Mutational analysis of an antibody Fv designed against Anti-CBASS protein 2

The starting design was an antibody Fv that lay against the helices of Anti-CBASS protein 2, reaching them through its heavy-chain complementarity-determining regions (CDRs) together with CDR-L1 and CDR-L2. All structures here were modeled, and every effect on binding is a prediction drawn from them rather than a measurement.

Target sequence: MIEDIKGYKPHTEEKIGKVNAIKDAEVRLGLIFDALYDEFWEALDNCEDCEFAKNYAESLDQLTIAKTKLKEASMWACRAVFQPEEKY

Starting design: VH: EVQLVQSGAEVKKPGSSVKVSCKASGGSFRYSPISWVRQAPGQGLEWMGVIDLYKDTINYAQKFQGRVTITADESTSTAYMELSSLRSEDTAVYYCARLRTSKGGYSALGYWGQGTLVTVSS VL: NFMLTQPHSVSESPGKTVTISCTRSSGSIGIQDVQWYQQRPGSAPTTVIYDDNKRPSGVPDRFSGSIDSSSNSASLTISGLKTEDEADYYCQSTDSSGKTIVFGGGTKLTVL

This is the structural model for those sequences.
Amino acid sequence: MIEDIKGYKPHTEEKIGKVNAIKDAEVRLGLIFDALYDEFWEALDNCEDCEFAKNYAESLDQLTIAKTKLKEASMWACRAVFQPEEKY
Amino acid sequence: EVQLVQSGAEVKKPGSSVKVSCKASGGSFRYSPISWVRQAPGQGLEWMGVIDLYKDTINYAQKFQGRVTITADESTSTAYMELSSLRSEDTAVYYCARLRTSKGGYSALGYWGQGTLVTVSS
Amino acid sequence: NFMLTQPHSVSESPGKTVTISCTRSSGSIGIQDVQWYQQRPGSAPTTVIYDDNKRPSGVPDRFSGSIDSSSNSASLTISGLKTEDEADYYCQSTDSSGKTIVFGGGTKLTVL
Repeated sequence: MIEDIKGYKPHTEEKIGKVNAIKDAEVRLGLIFDALYDEFWEALDNCEDCEFAKNYAESLDQLTIAKTKLKEASMWACRAVFQPEEKY
Repeated sequence: EVQLVQSGAEVKKPGSSVKVSCKASGGSFRYSPISWVRQAPGQGLEWMGVIDLYKDTINYAQKFQGRVTITADESTSTAYMELSSLRSEDTAVYYCARLRTSKGGYSALGYWGQGTLVTVSS
Repeated sequence: NFMLTQPHSVSESPGKTVTISCTRSSGSIGIQDVQWYQQRPGSAPTTVIYDDNKRPSGVPDRFSGSIDSSSNSASLTISGLKTEDEADYYCQSTDSSGKTIVFGGGTKLTVL
């Protein structure tokens, strides 16, 4: 199998493995954030004039920031592993 | 559960203004931002602005800055959009939409009003 | 300060698969969520995809969304096309500050 692939480079496979591990971890944590977001959104959507509405809104803001930062961290970590050649 | 009901169609002359209302029911009015989007005949969707009572902010699209005013009345759960100095190219269907916040800010327009046709003709 | 570019129109036969692209001119696609809306003639838009690839309840699983970081684009894919899918489709995202909403120009899908 491997001898049929011209240009095989063992370090490239190691880099792919590391990027896949980063992406897998991002997906797992992202799913937790999404589930919490949906929970708080439903609570806010059902909270007409209830005393907890502000707390739910704050939680949604915090999870929005968390998911954005998670995606950014994953992108930078993957770039650090591959070091892609910059063209123009 | 969440519904947005807009005011009826209007016919306006150039140079005048129009104020469209959007009454929300269900959910939390203060903590669910309201956005305004318009669509001219045969054209695409064009974002106009958003009011967020929780963050105490109003953001307008650059194209409409200076002509659009978005307000809200919490006691009636009603948002308003007023567009001044009307021209024939302002003829469009005007929608209000309730935002679902998501990663990176305002993202999903989850509940849409039925639309309000504003016709500007001489 | 960015644009979302969509093809003006696409067409395909019933039962086939179509993909509608949405290319972001600046900033990385998918950091800010991408939504897709369907608009049938005379109706308000409805959400068919949110948060890049999620379907609201009631949207058939033949609608799917994806992100391609290498081309800086999002895609809406509709498989098993039905005549009822004939509509205008819009992608939407926000600027890097999260304060400005931007729509793509829209794509008219014709099911022949």

Residues are numbered sequentially along each chain. Heavy-chain Y31, Y54 and R100 rested on a target surface that included W41, L44 and A57, heavy-chain K55 paired with target D61, and the tip of CDR-H3 lay by target Y37, T64 and K67. The light chain met target D34 and the area around K71.

The first mutant combined heavy-chain G27Y in CDR-H1 with R100Y in CDR-H3. The glycine had grazed target D45 and E48, and the arginine had lain against W41. Predicted binding was essentially unchanged, and the parent sequence was kept. The tyrosines reproduced those contacts, suggesting that a ring could cover target W41 about as well as arginine.

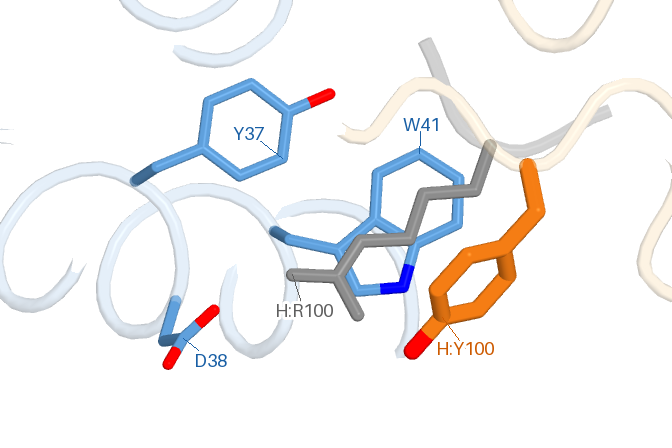
Heavy-chain R100Y, with the old side chain in gray, the new one in orange and target Y37, D38 and W41 in blue. Throughout, dashed lines are the polar contacts of just the one model drawn; the text follows the consensus of the predictions, so the two can differ.

Heavy-chain S32T and S102Y replaced a CDR-H1 serine that brushed target W41 and a CDR-H3 serine with backbone hydrogen bonds to Y37 and T64. The pair was predicted to leave binding about the same. T32 made no lasting contact, and Y102 only skimmed its former partners, so those bonds appeared dispensable.

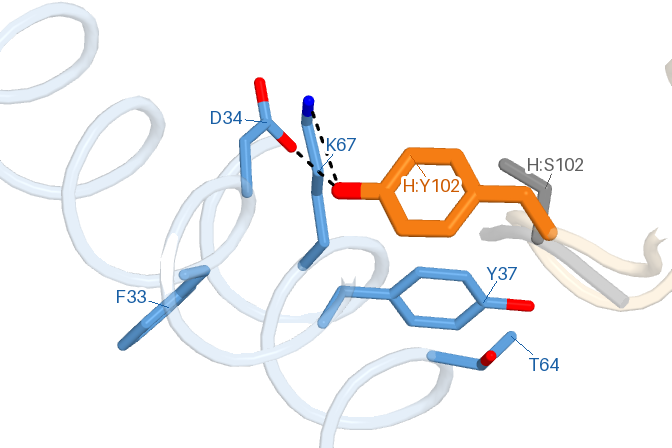
Heavy-chain S102Y beside target F33, D34, Y37, T64 and K67.

Heavy-chain Y111F removed the hydroxyl from a CDR-H3 residue in marginal contact with target D45. Modeled binding held steady. The phenylalanine did not engage the target, and there had probably been little to lose.

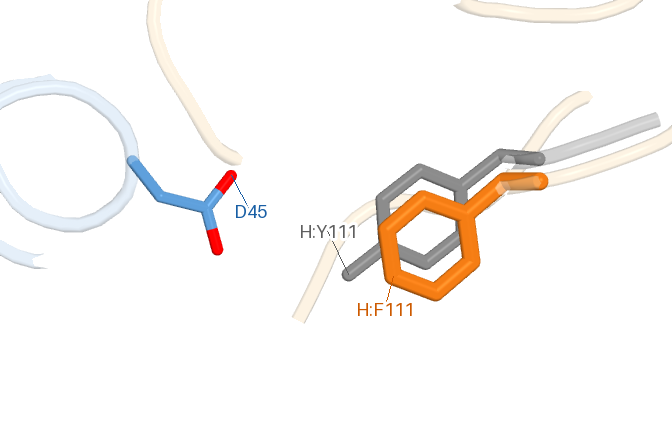
Heavy-chain Y111F near target D45.

Heavy-chain G104L, at a CDR-H3 glycine bordering target T64 and T68, was paired with light-chain I31Q, at a CDR-L1 isoleucine packed against K71, E72 and M75. No clear change in binding was predicted. L104 grazed target T64, while Q31 disengaged and the light chain lost its bonds to K71. New hydrogen bonds from heavy-chain Y54 to target D61 and heavy-chain Y111 to target D45 may have compensated.

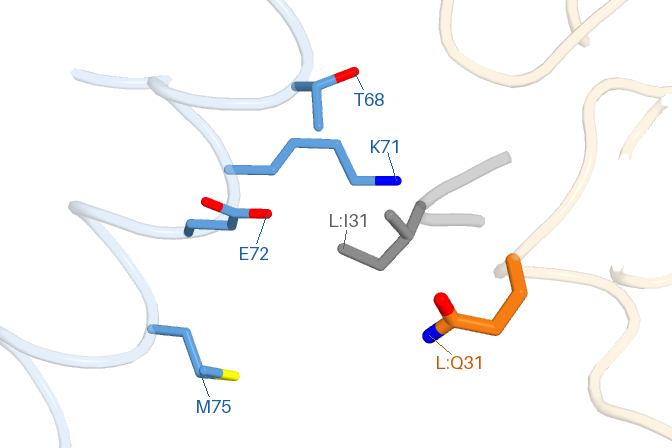
Light-chain I31Q with target T68, K71, E72 and M75.

Heavy-chain Y31N and R100Q altered the CDR-H1 tyrosine lying on target L44, A53, K54 and A57 and the arginine on W41. Together they were predicted to diminish binding. The mutant had no reliable placement on the target, perhaps because the smaller amides could not cover this largely nonpolar surface, although neither mutation was tested alone.

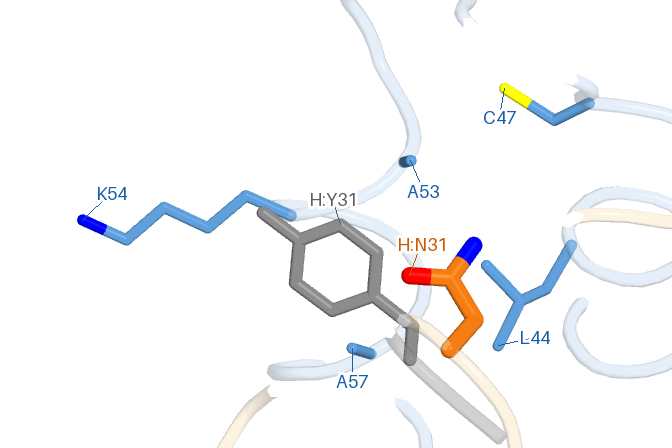
Heavy-chain Y31N, laid onto the parent pose, with target L44, C47, A53, K54 and A57.

Light-chain I31H changed only the isoleucine on target K71, E72 and M75. Binding was predicted to stay much as it was. The histidine found no stable partner, and light-chain G30 and D52 released target K71. Possible offsets were a hydrogen bond from heavy-chain Y54 to target D61 and the separation of light-chain K54 from the similarly charged target K67.

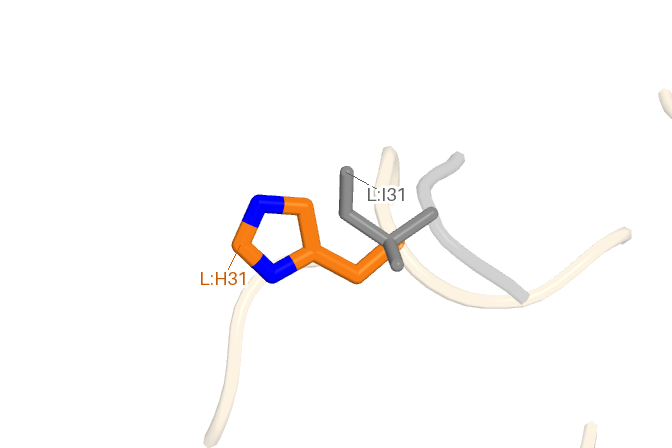
Light-chain I31H, with the parent laid onto the new pose and no target residue near enough to draw.

Heavy-chain Y54F and T101R changed a CDR-H2 tyrosine resting on target A57 and a CDR-H3 threonine lightly touching Y37 and W41. The predicted effect on binding was neutral. F54 spread across target K54, A57 and E58, while R101 formed a backbone hydrogen bond to Y37 and a salt bridge with D61. Why these additions brought no gain was unclear.

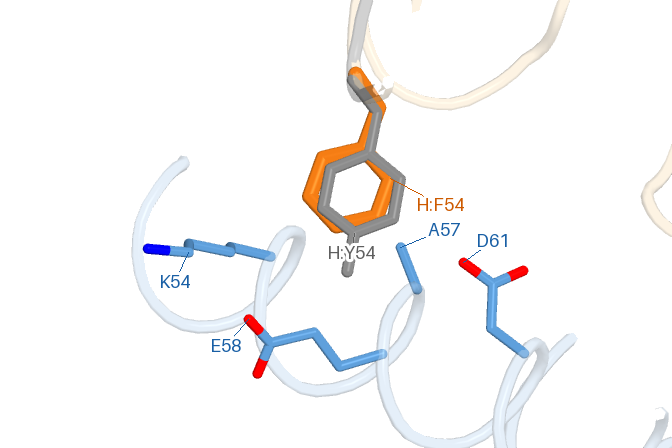
Heavy-chain Y54F with target K54, A57, E58 and D61.

Heavy-chain K103A shortened a CDR-H3 lysine that had pressed against target K67, another positive residue. This was predicted to boost binding greatly, and the mutant became the parent sequence. The alanine scarcely reached target T64 and K67, so the gain most likely came from relieving charge repulsion.

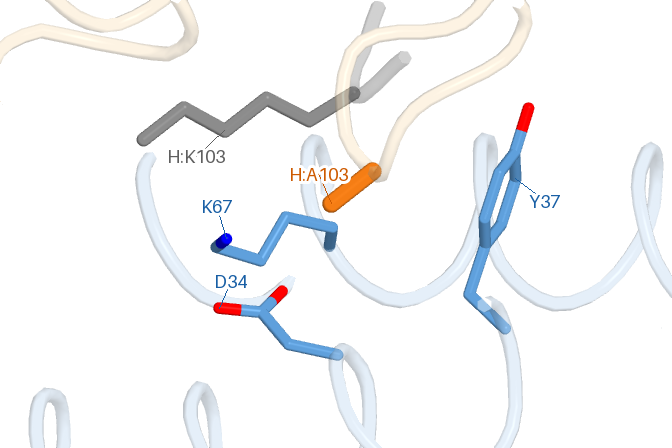
Heavy-chain K103A, with the parent laid onto the new pose, near target D34, Y37 and K67.

Heavy-chain S102V, where the serine now only grazed target T64, was combined with light-chain I31D, at the isoleucine on K71, E72 and M75. The combination was predicted to diminish binding sharply. V102 skimmed target Y37 and T64, D31 made no stable contact, and light-chain G30 and D52 lost target K71. That patch may have mattered more in this parent sequence, though the valine could also have been responsible.

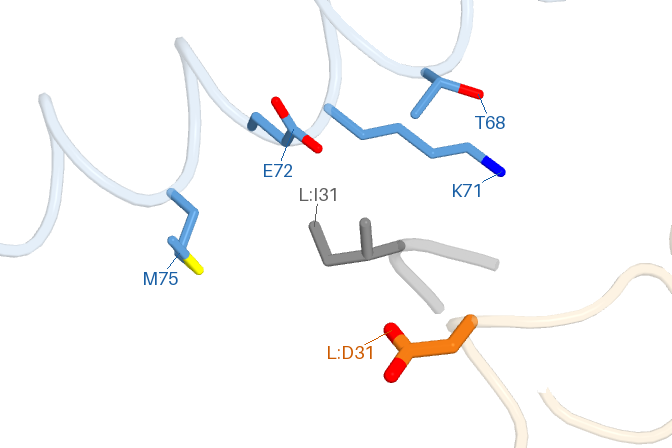
Light-chain I31D with target T68, K71, E72 and M75.

Heavy-chain A103R and light-chain I31N replaced the alanine near target T64 and K67 and the same isoleucine. These mutations were predicted to diminish binding greatly. The arginine returned a positive charge to the vicinity of target K67, plausibly restoring the repulsion, while N31 disengaged and the light-chain bonds to K71 again disappeared.

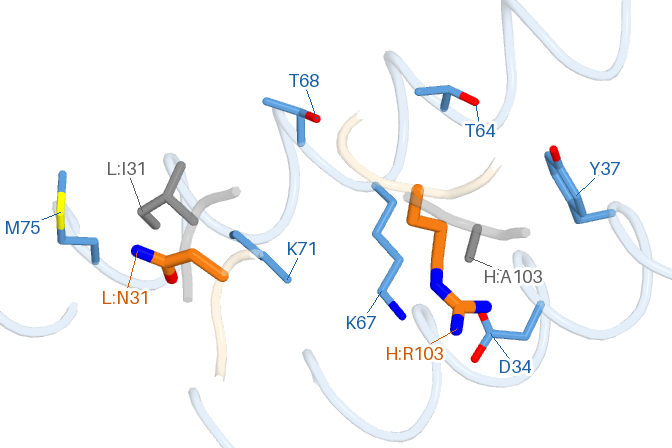
Heavy-chain A103R and light-chain I31N with target D34, Y37, T64, K67, T68, K71 and M75.

Heavy-chain G27N and Y31E changed the glycine bordering target D45 and the tyrosine on L44, A53 and A57. Binding was predicted to diminish steeply, and the model gave no dependable pose. Both mutants lacking heavy-chain Y31 had thus lost a defined placement, which suggested, without isolating the effect, that its ring helped seat CDR-H1.

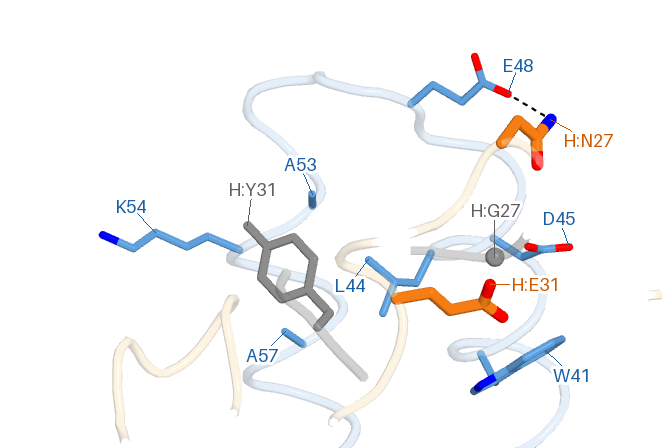
Heavy-chain Y31E and G27N with target W41, L44, D45, E48, A53, K54 and A57.

Heavy-chain R98M and S102F replaced CDR-H3 residues in glancing contact with target D45 and T64, respectively. Predicted binding hardly moved, and the parent sequence stayed. M98 lay clear of the target, F102 brushed Y37 and W41, and the heavy-chain G104 backbone gained a hydrogen bond to target D38. As with tyrosine earlier, a ring at position 102 seemed tolerated but found little to pack against.

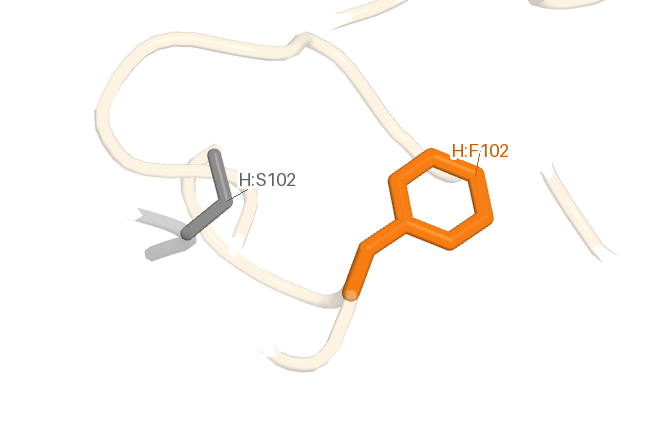
Heavy-chain S102F, with the parent laid onto the new pose and no target residue within drawing range.

Heavy-chain T101E altered a threonine that now packed against and hydrogen-bonded to target Y37, and light-chain D52P altered the CDR-L2 aspartate paired with K71. The mutations were predicted to diminish binding. Neither new residue held a contact, and light-chain G30 lost its backbone bond to target K71. Either the Y37 or the K71 losses could have accounted for the decline.

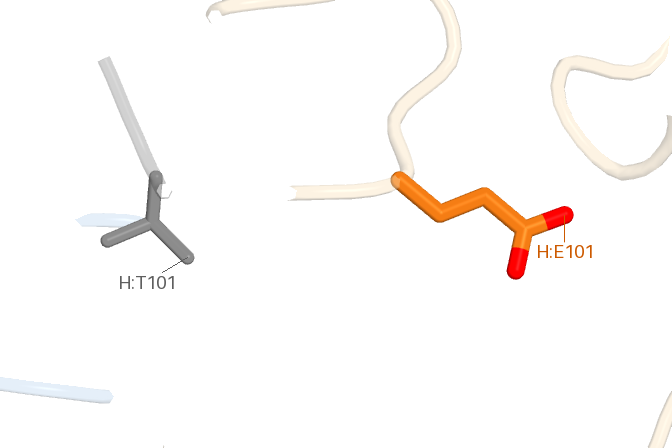
Heavy-chain T101E, with the parent laid onto the new pose and no target residue close enough to show.

Heavy-chain R98Y and light-chain D52A replaced the arginine near target D45 and the aspartate bridging to K71. This mutant was predicted to diminish binding severely. Neither replacement engaged the target. Since methionine had been tolerated at heavy-chain position 98, the missing salt bridge was a plausible cause, although a bulky tyrosine might also have disturbed the base of CDR-H3.

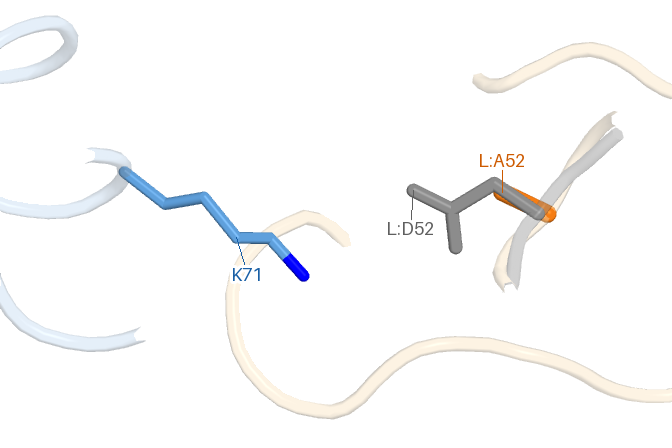
Light-chain D52A near target K71.

Heavy-chain A103F and G110L changed the alanine at the edge of target T64 and K67 and a CDR-H3 glycine with no regular contact. They were predicted to boost binding, and both entered the parent sequence. The pose shifted, with F103 nestled among target F33, D34, Y37, L63, T64 and K67, while L110 stayed off the target. Heavy-chain V2, S28 and Y54 gained contacts with target D45, L44 and D61, respectively, and CDR-L1 released K71 and E72. An uncharged ring probably suited this partly aromatic pocket, although L110 may have contributed indirectly.

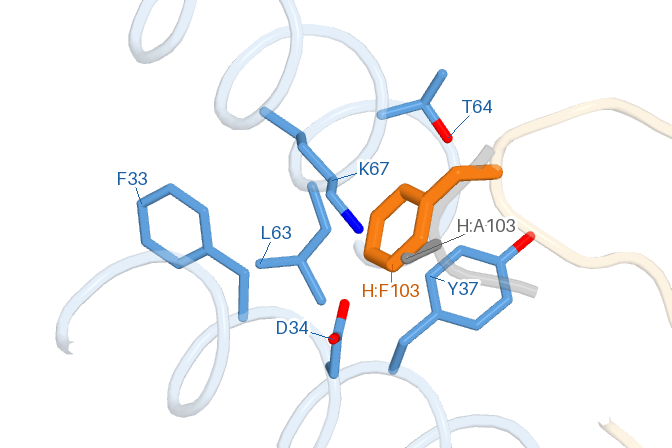
Heavy-chain A103F among target F33, D34, Y37, L63, T64 and K67.

In CDR-H1, heavy-chain R30S and P33Y replaced an arginine without a stable partner and a proline that just reached target W41. The pair was predicted to boost binding and was carried forward. S30 remained free, whereas Y33 packed against W41, making added aromatic contact the likelier cause. Heavy-chain R98 also engaged target L44 and D45, and heavy-chain F103 gained a backbone bond to Y37, although heavy-chain G27, Y31 and Y54 each gave up some contact.

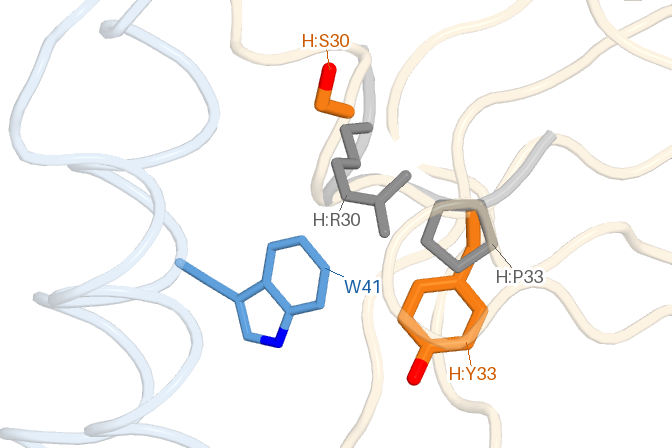
Heavy-chain P33Y and R30S with target W41.

Heavy-chain T101S and F103A trimmed the threonine bonded to target Y37 and W41 and the phenylalanine set among F33, D34, Y37, L63 and K67. They were predicted to diminish binding greatly. S101 kept only a hydrogen bond to target Y37, A103 touched only Y37 and K67, and heavy-chain V2, S28 and Y33 lost contacts. Vacating the pocket may have unsettled the wider interface.

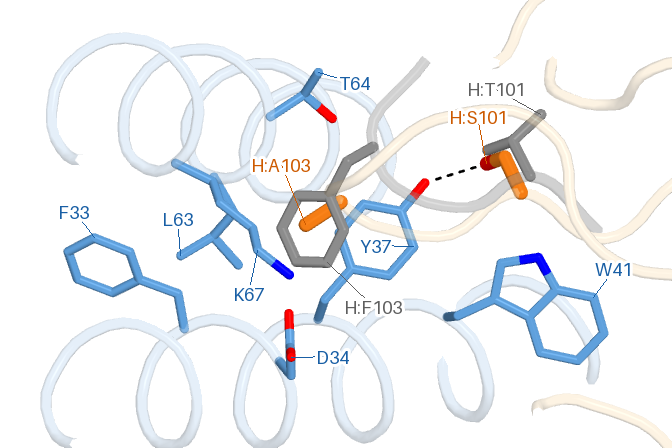
Heavy-chain F103A and T101S with target F33, D34, Y37, W41, L63, T64 and K67.

Heavy-chain F103A alone removed the ring from that pocket while preserving the threonine. It too was predicted to diminish binding greatly. The alanine reached only target Y37, and heavy-chain V2, G26 and S28 lost their interactions. New contacts, including a salt bridge from heavy-chain R100 to target D38, evidently did not compensate. This isolated the phenylalanine as a major contributor in this background, probably as an anchor for the pose.

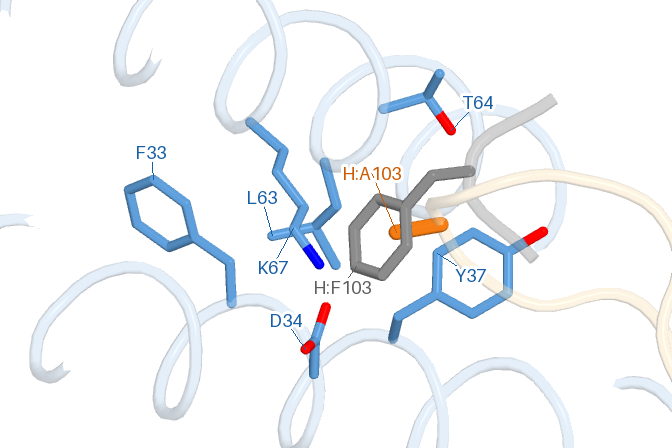
Heavy-chain F103A with target F33, D34, Y37, L63, T64 and K67.

The best design overall carried heavy-chain R30S, P33Y, K103F (by way of alanine) and G110L, with the light chain unaltered. These mutations were predicted to boost binding greatly over the start, and the interface was modeled with confidence.

Final design: VH: EVQLVQSGAEVKKPGSSVKVSCKASGGSFSYSYISWVRQAPGQGLEWMGVIDLYKDTINYAQKFQGRVTITADESTSTAYMELSSLRSEDTAVYYCARLRTSFGGYSALLYWGQGTLVTVSS VL: NFMLTQPHSVSESPGKTVTISCTRSSGSIGIQDVQWYQQRPGSAPTTVIYDDNKRPSGVPDRFSGSIDSSSNSASLTISGLKTEDEADYYCQSTDSSGKTIVFGGGTKLTVL

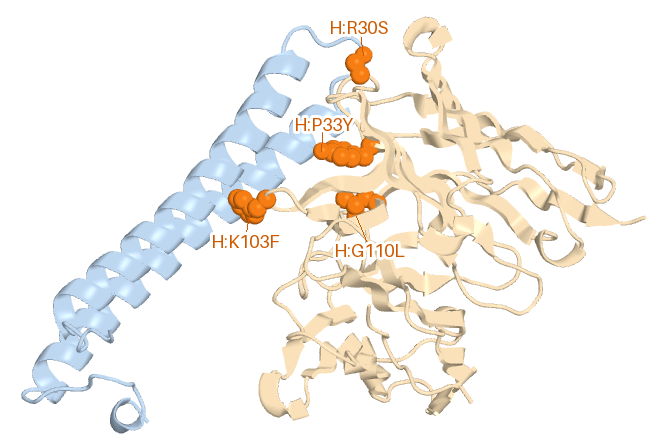
The whole final complex, with the target in pale blue, the binder in pale orange and side chains that differ from the start as orange spheres.

The predictions favored an interface carried by the heavy chain. Their clearest preference was for an uncharged aromatic side chain at heavy-chain position 103, filling the pocket formed by target F33, Y37, L63 and their neighbors. They also favored designs with heavy-chain tyrosines at position 31, over target A53, K54 and A57, and at position 33, against W41, along with a small hydrogen-bonding residue such as heavy-chain T101 by target Y37 and W41. Around this core, basic residues met the target's acids: heavy-chain K55 with D61, heavy-chain R98 with D45, heavy-chain R100 with E42 and D45, and light-chain K54 with D38.

The predictions disfavored a positive charge at heavy-chain position 103 beside target K67, shrinking the phenylalanine once it was seated, and mutants that exchanged heavy-chain Y31 for a smaller polar or acidic residue. Light-chain I31 and D52 appeared worth preserving when the pose relied on target K71, which the final one did not. Added bulk at heavy-chain positions 27, 102 and 104 brought no predicted benefit in the combinations tried.